# Nanobody variants against the molybdopterin synthase sulfur carrier subunit

Target, the molybdopterin synthase sulfur carrier subunit from Cyanobacteriota: MPQDRITVTIALFAIYRDAFGVERLEREFPPQTPVKAVLEQLIAERPELAPWRELTDLGIGDGFVPPDTHLRDGDEVVLIPPVSGGSPQPQ

Starting binder, a nanobody (both chains are numbered straight along the sequence shown): DVQLVESGGGVVQPGGSLRLSCVASGYTGIFWAMGWYRQAPGKEREKVAHIFENGITLYADSAKGRFTISRDESKNTVYLQMNSLRPEDTAAYYCRADDDELDAAYWGQGTLVTVSS

This is the structural model for those sequences.
């Protein structure tokens, strides 16, 4: 019985939308998976995104969340690309 | 020629309310995100709330349940309704808008919020 898989929707904006060519994705994960694993899976699929790993904020539902927050079935995960005003990006 | 102009800051007592506004001008496109940040003296600028082009809203833990971000129908004006204000909410509040370029973020000059008795 495949009761141990959760499905999340991933909202993509800016560089993430451009890299994947879509505004949203669905992915499955084991229960107790931290939300940071979503970003790591997308980076594994598109390694050119790796430079943004530490600069991407994560949201679930209506809140910014810490990377170790556990996913729940049906969550909407938001990947927020870096903000230059608070980011250490070179100028 | 894009400008973001914040308004609505002021001095209020603890438990009070303020409504911040941010109007973008000189722009004809759509920002994929608009939001509010704040910076208290001697602290780093921090996220408060974001609203995205598809209507998703995200809040920092410090804002949930007390602040509400919204955007007008034109998507060039964003608001922050701040209720149940506390002294730790004292900061300069900055509007931010992001267009579809990686480094194309726009900032307002800020509006000051002071919460004190």
């Amino acid at each position: 019985m495949p009761q141990d898989r959760i499905t999340v929707t991933i909202a993509l904006f800016a560089i993430y939308r451009d890299a994947f060519g879509v505004e949203r994705l669905e992915r499955e994960f084991p229960p107790q998976t931290p939300v940071k694993a979503v970003l790591e899976q997308l980076i594994a699929e598109r390694p050119e995104l790796a430079p943004w790993r530490e600069l991407t904020d994560l949201g679930i539902g209506d809140g910014f969340v810490p990377p170790d927050t556990h996913l729940r079935d049906g969550d909407e995960v938001v990947l927020i690309p870096p903000v230059s005003g608070g980011s250490p990006q070179p100028q | 020629d894009v400008q973001l102009v914040e308004s609505g800051g002021g001095v209020v007592q603890p438990g009070g309310s303020l409504r911040l506004s941010c109007v973008a001008s000189g722009y004809t496109g759509i920002f994929w995100a608009m939001g509010w940040y704040r910076q208290a003296p001697g602290k780093e600028r921090e996220k408060v709330a974001h609203i995205f082009e598809n209507g998703i809203t995200l809040y920092a833990d410090s804002a949930k349940g007390r602040f509400t971000i919204s955007r007008d129908e034109s998507k060039n004006t964003v608001y922050l309704q701040m209720n149940s204000l506390r002294p730790e909410d004292t900061a300069a509040y900055y509007c931010r808008a992001d267009d579809d370029e990686l480094d194309a973020a726009y900032w307002g000059q800020g509006t000051l919020v002071t919460v004190s008795s």

The structures and the effects described here all come from computation, not measurement, and real binding may differ.

## R96Y

R96Y is predicted to leave the binder's hold on the target looser than in the best design so far, which at this point is the starting design. R96 sits in CDR3 and only grazes the target's V83. Y96 lies more firmly against V83, and the binder's R45 and W107 both pick up the target's P88. On the other side, the binder's F52 loses the target's V78. The local contacts look better rather than worse, so they don't explain the result. The mutation is dropped.

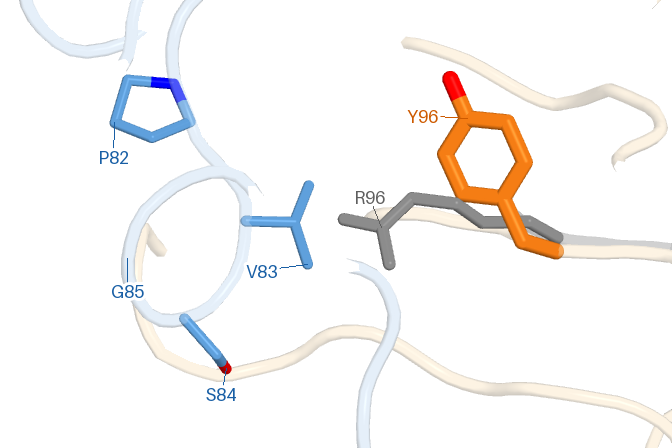
Close-up of R96Y, with the old side chain in gray, the new one in orange and the target's P82, V83, S84 and G85 in blue. Only one of the repeated predictions is pictured each time, with dashes for its possible hydrogen bonds; some don't hold up in repeat predictions, and the text doesn't count them.

## E53L

Status of E53L: predicted affinity strongly diminished versus the best design so far. E53, in CDR2, rests against the target's F13 and forms a salt bridge with R17 on a target helix. L53 keeps neither contact in any steady way. The likely reason is charge: leucine has none to offer the positive R17. The starting design stays in place.

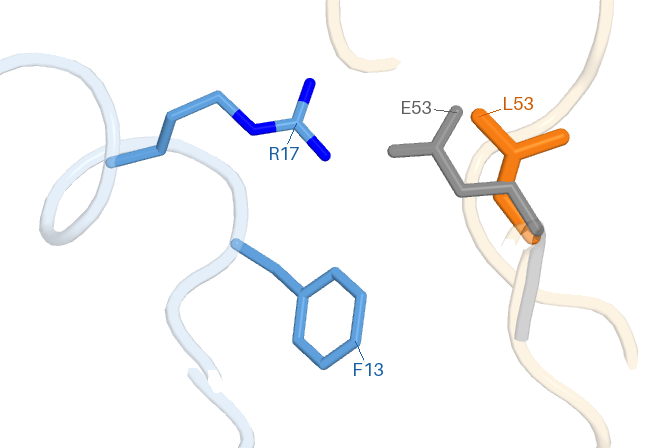
Close-up of E53L beside the target's F13 and R17.

## F52L

As long as F52L is included, the binder is expected to underperform the best design so far. F52 is a CDR2 residue whose ring covers the target's F13, V78 and I80. L52 still reaches F13 but loses the other two. The binder's W32 gains I80, while L58 gives up G59. Leucine is also apolar, so the loss probably comes from its smaller side chain covering less of this greasy surface. F52 is kept.

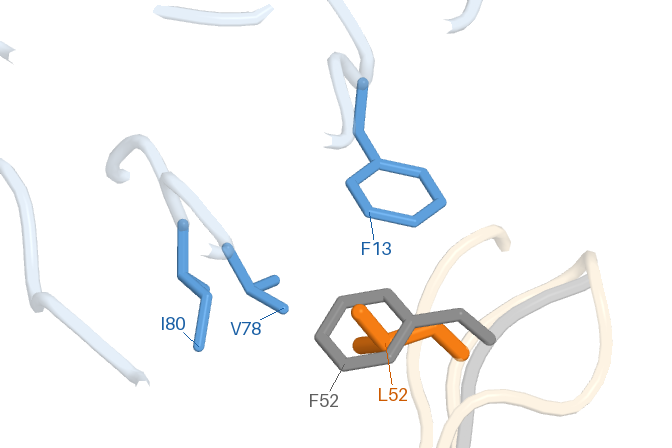
Close-up of F52L beside the target's F13, V78 and I80.

## W32R

With W32R, the binder's hold on the target is predicted to be far looser than in the best design so far. W32, in CDR1, lies over the target's F13, A14 and P81, an apolar patch. With R32 the model no longer settles on a trustworthy arrangement of the two chains, so its new contacts can't be read. A plausible reason is that a positive charge is a poor match for a surface that offers this residue only apolar contacts. W32 stays.

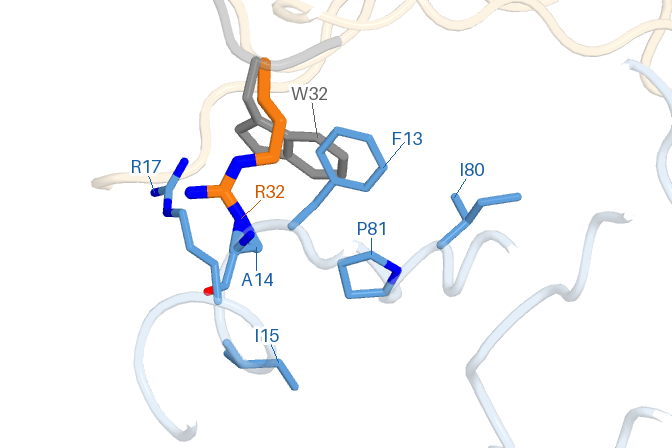
Close-up of W32R beside the target's F13, A14, I15, R17, I80 and P81.

## L58N

Status of L58N: predicted affinity far below that of the best design so far. L58, in CDR2, has the widest set of contacts of any residue in the starting interface, touching the target's G59, D62, G63, F64, V78 and I80. The placement of the variant is too uncertain to say what N58 does instead. Asparagine is close to leucine in size but polar, so polarity is the probable problem next to F64, V78 and I80. The mutation isn't carried forward.

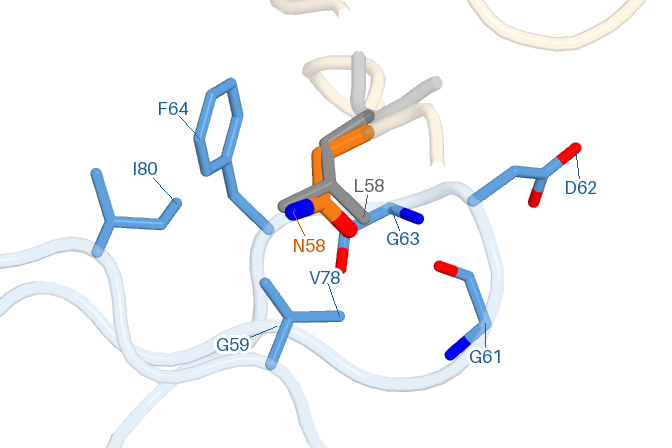
Close-up of L58N beside the target's G59, G61, D62, G63, F64, V78 and I80.

## A104V

As long as A104V is included, the binder is expected to outbind the best design so far. A104, in CDR3, has no steady contact with the target. V104 reaches the target's G85. Next to it, the binder's D103 gains a hydrogen bond to S84 and a backbone-to-backbone one with G85. The larger apolar side chain probably helps by adding contact where alanine is too short, though the gains at D103 may matter as much. A104V becomes part of the best design so far, and the next variants build on it.

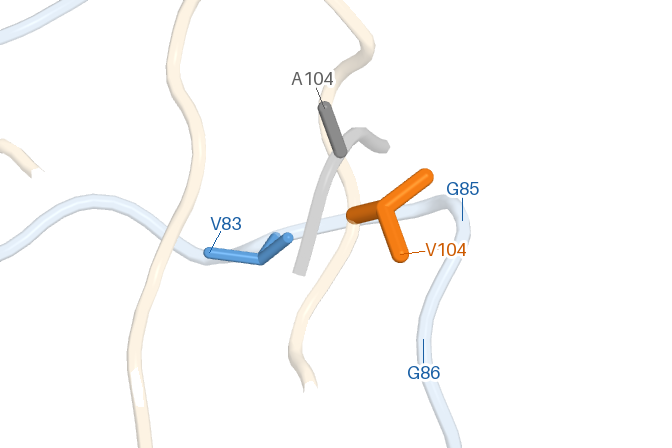
Close-up of A104V beside the target's V83, G85 and G86.

## L58F/Y59F/D98A

L58F/Y59F/D98A is predicted to leave the binder's hold on the target much looser than in the best design so far. Before the change, L58 covers its broad patch around F64, Y59 pairs through its backbone with the target's D62 and F64, and D98 in CDR3 lies against V83. Afterward the modelled complex is too unsure for any of the three new residues to be read. With three mutations made together, this variant alone can't say which one does the damage. All three are dropped.

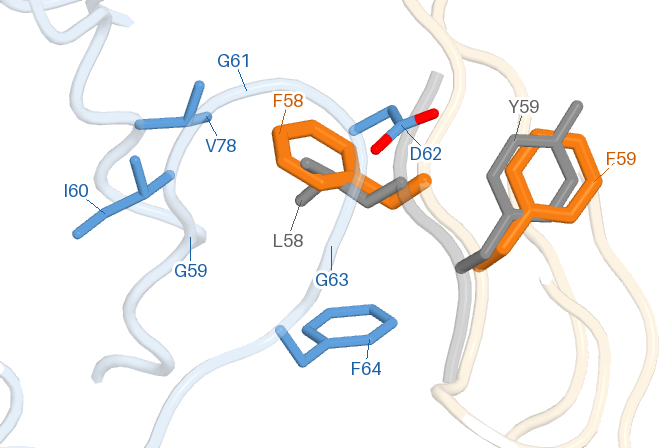
Close-up of L58F and Y59F beside the target's G59, I60, G61, D62, G63, F64 and V78.

## W32F

Status of W32F: predicted affinity diminished versus the best design so far, which carries A104V. F32 keeps the target's F13 and P81, gives up A14 and gains V83. Contacts are also lost elsewhere on the binder: F52 leaves V78, E53 leaves F13 (its salt bridge with R17 remains) and I56 leaves E76. F32 itself is well placed, so the cost probably comes from these neighbors in CDR2. W32 is retained.

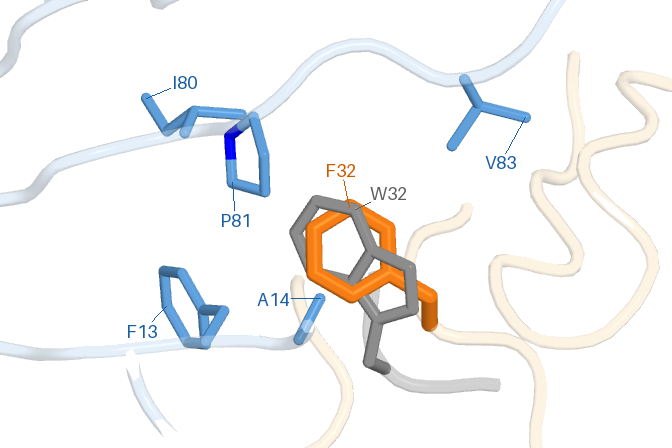
Close-up of W32F beside the target's F13, A14, I80, P81 and V83.

## L58F

As long as L58F is included, the binder is expected to fall far short of the best design so far. This is one of the three mutations from the earlier combination, now made alone, and again the model finds no dependable placement. L58F is therefore enough by itself to account for that failure, while the effects of Y59F and D98A remain unknown. Phenylalanine is apolar like leucine, so its bulkier ring is the likely difficulty. L58 stays.

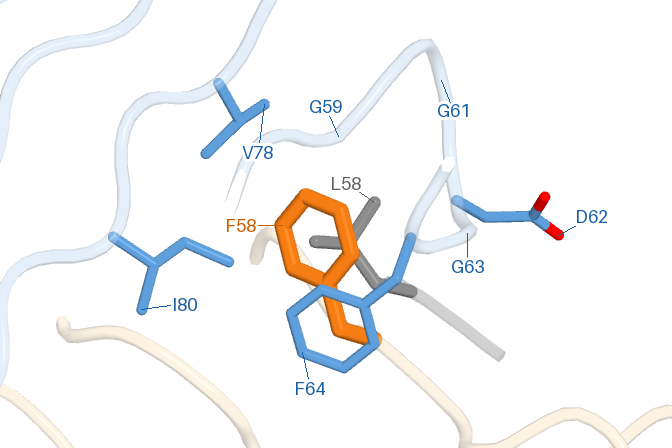
Close-up of L58F beside the target's G59, G61, D62, G63, F64, V78 and I80.

## A33L

With A33L, the binder's hold on the target is predicted to be tighter than in the best design so far. Residue 33 is in CDR1 and has no steady contact with the target, either as alanine or as leucine. Elsewhere, the binder's H50 gains the target's I80, while I56 loses E76 and V104 loses G85. That balance doesn't explain an improvement. A33L is carried forward alongside A104V.

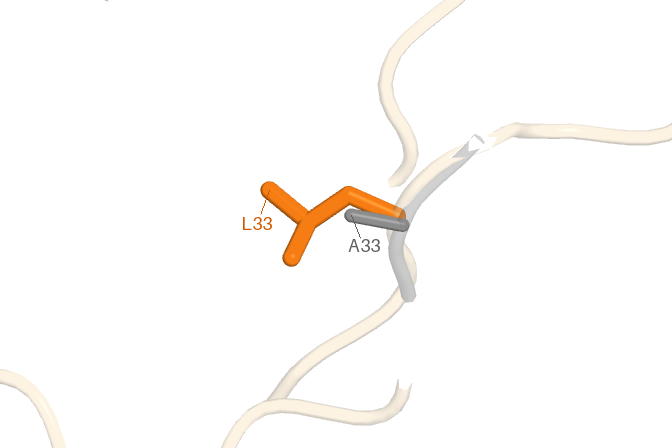
Close-up of A33L, where no target residue is close enough to be drawn.

## A105G

Status of A105G: predicted affinity retained from the best design so far. A105, in CDR3, touches the target's V83. G105 loses that contact but pairs through its backbone with S84 and G86. The binder's D103 also gives up V83 and a hydrogen bond to the backbone of S84. The new backbone bonds may roughly pay for what is lost. With no gain to show, the mutation is left out and A105 remains.

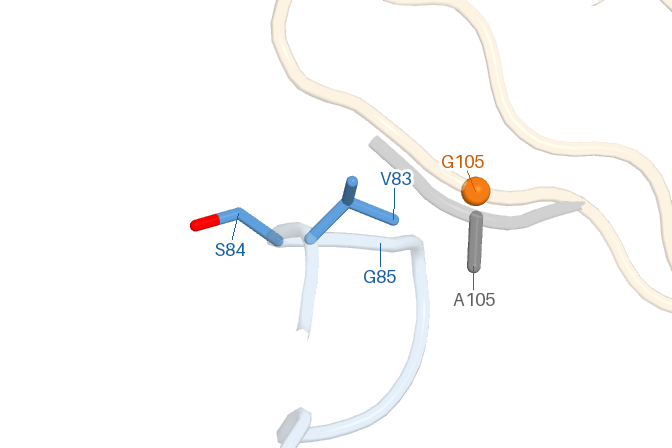
Close-up of A105G beside the target's V83, S84 and G85.

## F52Y/N54I/Y59S

As long as F52Y/N54I/Y59S is included, the binder is expected to do far worse than the best design so far. Y52 gains a hydrogen bond to the target's D57 and keeps I80, but loses F13 and V78. I54 still touches F13, as N54 does, and S59 keeps the backbone pairing with D62 and F64. The binder's L58 and I56 both lose V78, although I56 gains F13. The thinner apolar contact around V78 probably contributes, but the three mutations can't be separated. None is kept.

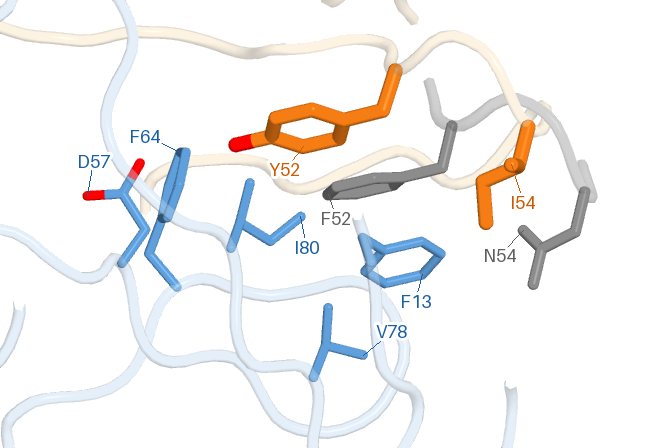
Close-up of F52Y and N54I beside the target's F13, D57, F64, V78 and I80.

## W32F, second test

W32F is predicted to leave the binder's hold on the target about as it was in the best design so far, which now carries both A104V and A33L. F32 again trades the target's A14 for V83 while keeping F13 and P81. This time the only loss elsewhere is I56 from V78. The smaller disturbance in CDR2 may be why the same mutation costs less here than before. W32 still stays in the best design so far.

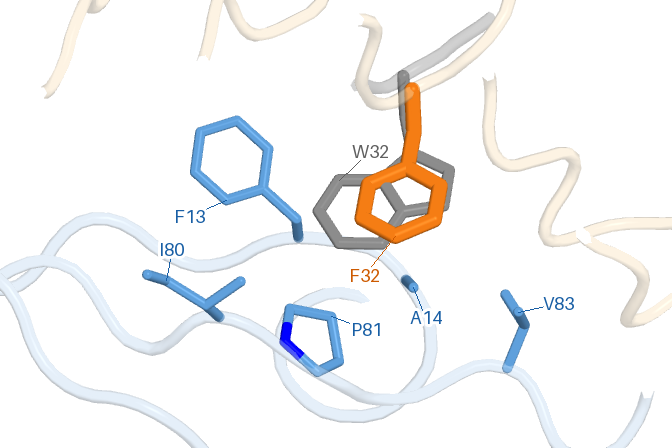
Close-up of W32F beside the target's F13, A14, I80, P81 and V83.

## Y59R

Status of Y59R: predicted affinity much the same as in the best design so far. R59 keeps the backbone pairing with the target's D62 and F64 and adds a salt bridge with D62. The binder's I56 gains E76, and H50 loses I80. D62 already has a salt bridge with the binder's K64, so a second positive partner may add little. Y59 is kept.

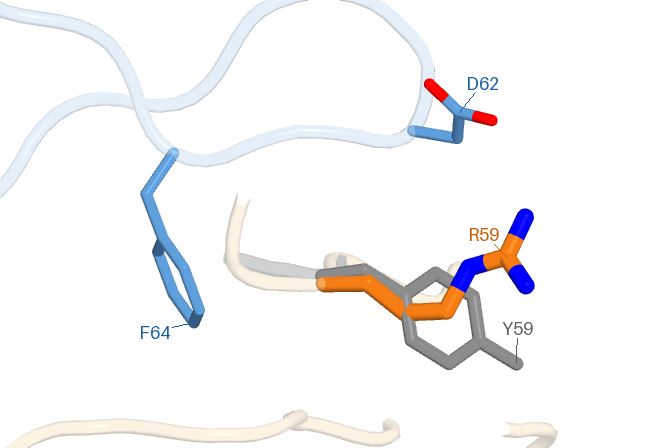
Close-up of Y59R beside the target's D62 and F64.

## W32F/D99S/A105G

As long as W32F/D99S/A105G is included, the binder is expected to outbind the best design so far. F32 now holds all of W32's contacts, F13, A14 and P81, and adds V83. S99, in CDR3, just brushes V83, where D99 has no steady contact. G105 pairs through its backbone with the target's G85, and the binder's W107 gains a hydrogen bond to the backbone of S87. Three contacts go: H50 with I80, I56 with V78 and D103 with V83. W32F and A105G each make little difference alone on this same background, and D99S isn't tested alone, so the gain belongs to the set. All three are carried forward.

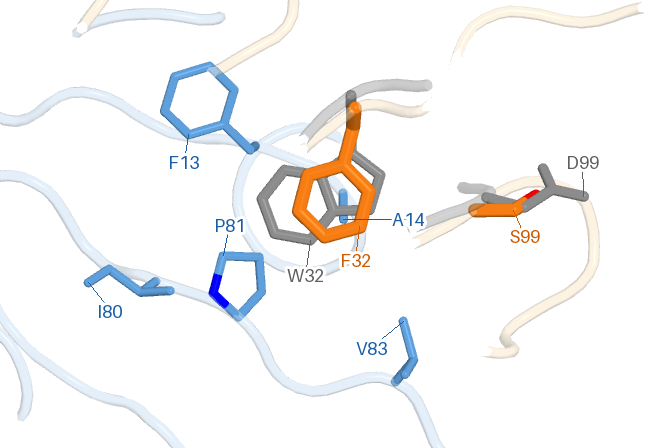
Close-up of W32F and D99S beside the target's F13, A14, I80, P81 and V83.

## Y59M/D103S/V104N

With Y59M/D103S/V104N, the binder's hold on the target is predicted to be looser than in the best design so far. D103 bonds to both the side chain and the backbone of the target's S84 and pairs through its backbone with G85. S103 keeps only a bond from its own backbone to S84. N104 has a fainter touch on G85 than V104, M59 keeps the backbone bond with D62 but not F64, and W107 loses S87. Fewer hydrogen bonds probably hurt, though no single mutation can be blamed. The set is dropped.

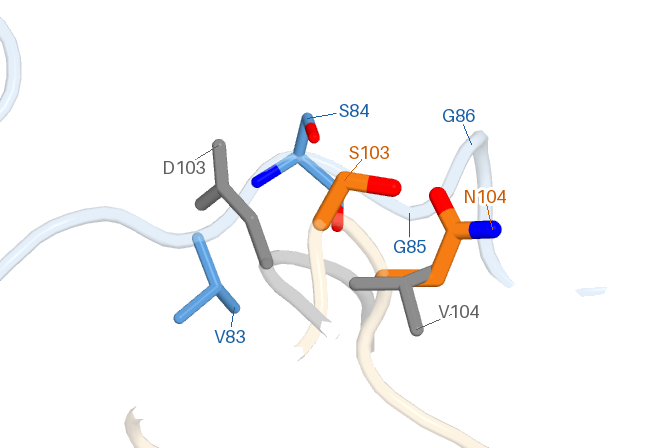
Close-up of D103S and V104N beside the target's V83, S84, G85 and G86.

## D98F

Status of D98F: predicted affinity diminished versus the best design so far. Both D98 and F98 lie against the target's V83, so the direct contact survives. What goes is the hydrogen bond from the binder's W107 to the backbone of S87. That loss may be part of the reason, but the contacts don't settle it. D98 stays.

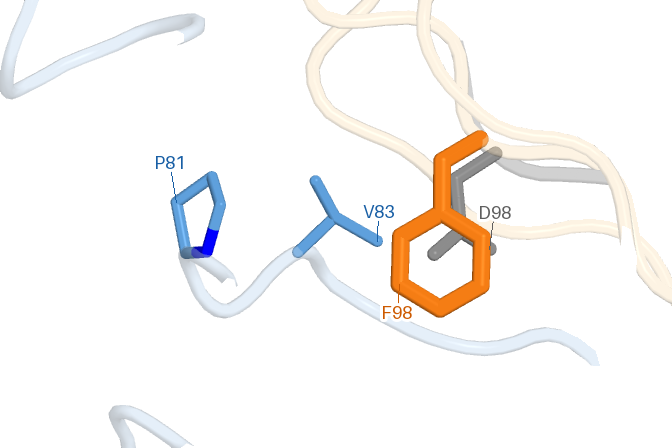
Close-up of D98F beside the target's P81 and V83.

## E53I/L58Y/D98M

As long as E53I/L58Y/D98M is included, the binder is expected to fall far behind the best design so far. The variant removes E53, with its salt bridge to the target's R17, and L58, with its broad apolar contact, along with D98 at V83. The model gives no reliable placement, so the new residues can't be read. Losing the charge at 53 and adding a bulky ring at 58 are both likely contributors, but the mutations aren't separated. The best design so far is unchanged.

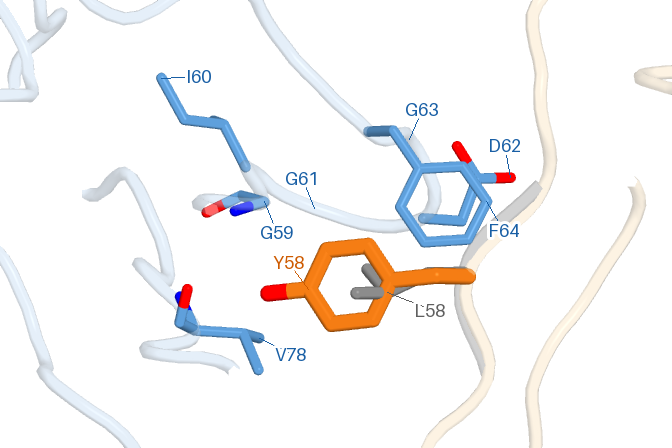
Close-up of L58Y, laid onto the earlier design's pose, beside the target's G59, I60, G61, D62, G63, F64 and V78.

## The overall best design

The overall best design carries W32F/A33L/D99S/A104V/A105G, and its predicted affinity is far better than that of the starting design.

Final binder: DVQLVESGGGVVQPGGSLRLSCVASGYTGIFFLMGWYRQAPGKEREKVAHIFENGITLYADSAKGRFTISRDESKNTVYLQMNSLRPEDTAAYYCRADSDELDVGYWGQGTLVTVSS

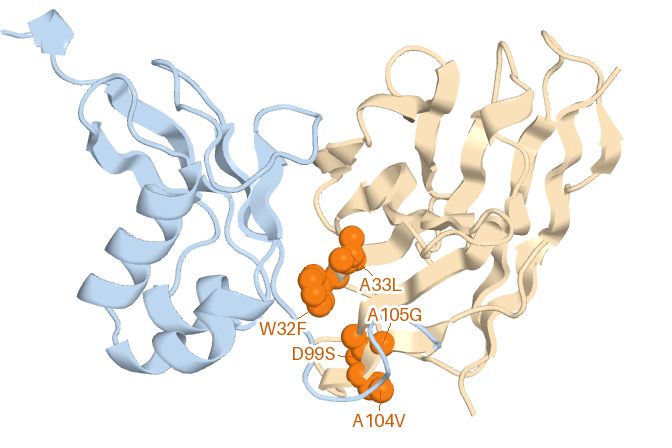
The whole final complex, with the target in pale blue, the binder in pale orange and the side chains that differ from the start as orange spheres.

## What this target wants from a binder

The predictions favor a CDR2 that combines apolar contact with one well-placed negative charge. Position 58 is the strictest: leucine suits the surface around the target's F64, V78 and I80, while asparagine and phenylalanine each fail badly alone, and tyrosine fails in a combination. Position 52 favors phenylalanine, since leucine covers less and tyrosine appears only in a failing set. Position 53 favors glutamate, which pairs with the target's R17. Apolar replacements there are best avoided.

At position 32, the predictions favor an aromatic residue over the target's F13, A14 and P81, and warn against arginine. Whether tryptophan or phenylalanine is better depends on the rest of the binder. Leucine at 33 is favored too, for reasons the contacts don't show.

In CDR3, valine at 104 is favored near the target's G85. Aspartate at 103 looks worth keeping for its bonds to S84, although its replacement is tried only alongside others. Glycine at 105 is tolerated alone and belongs to a winning set, as does serine at 99. Aspartate at 98 is preferred to phenylalanine, and arginine at 96 to tyrosine, without a clear reason for either.

Position 59 works mainly through its backbone, so its side chain seems less critical, and an added charge there brings no predicted gain. The binder's K47 and K64 pair with the target's D57 and D62, and its D100 pairs with R17. These three are never varied, so keeping them is a sensible default rather than a tested rule.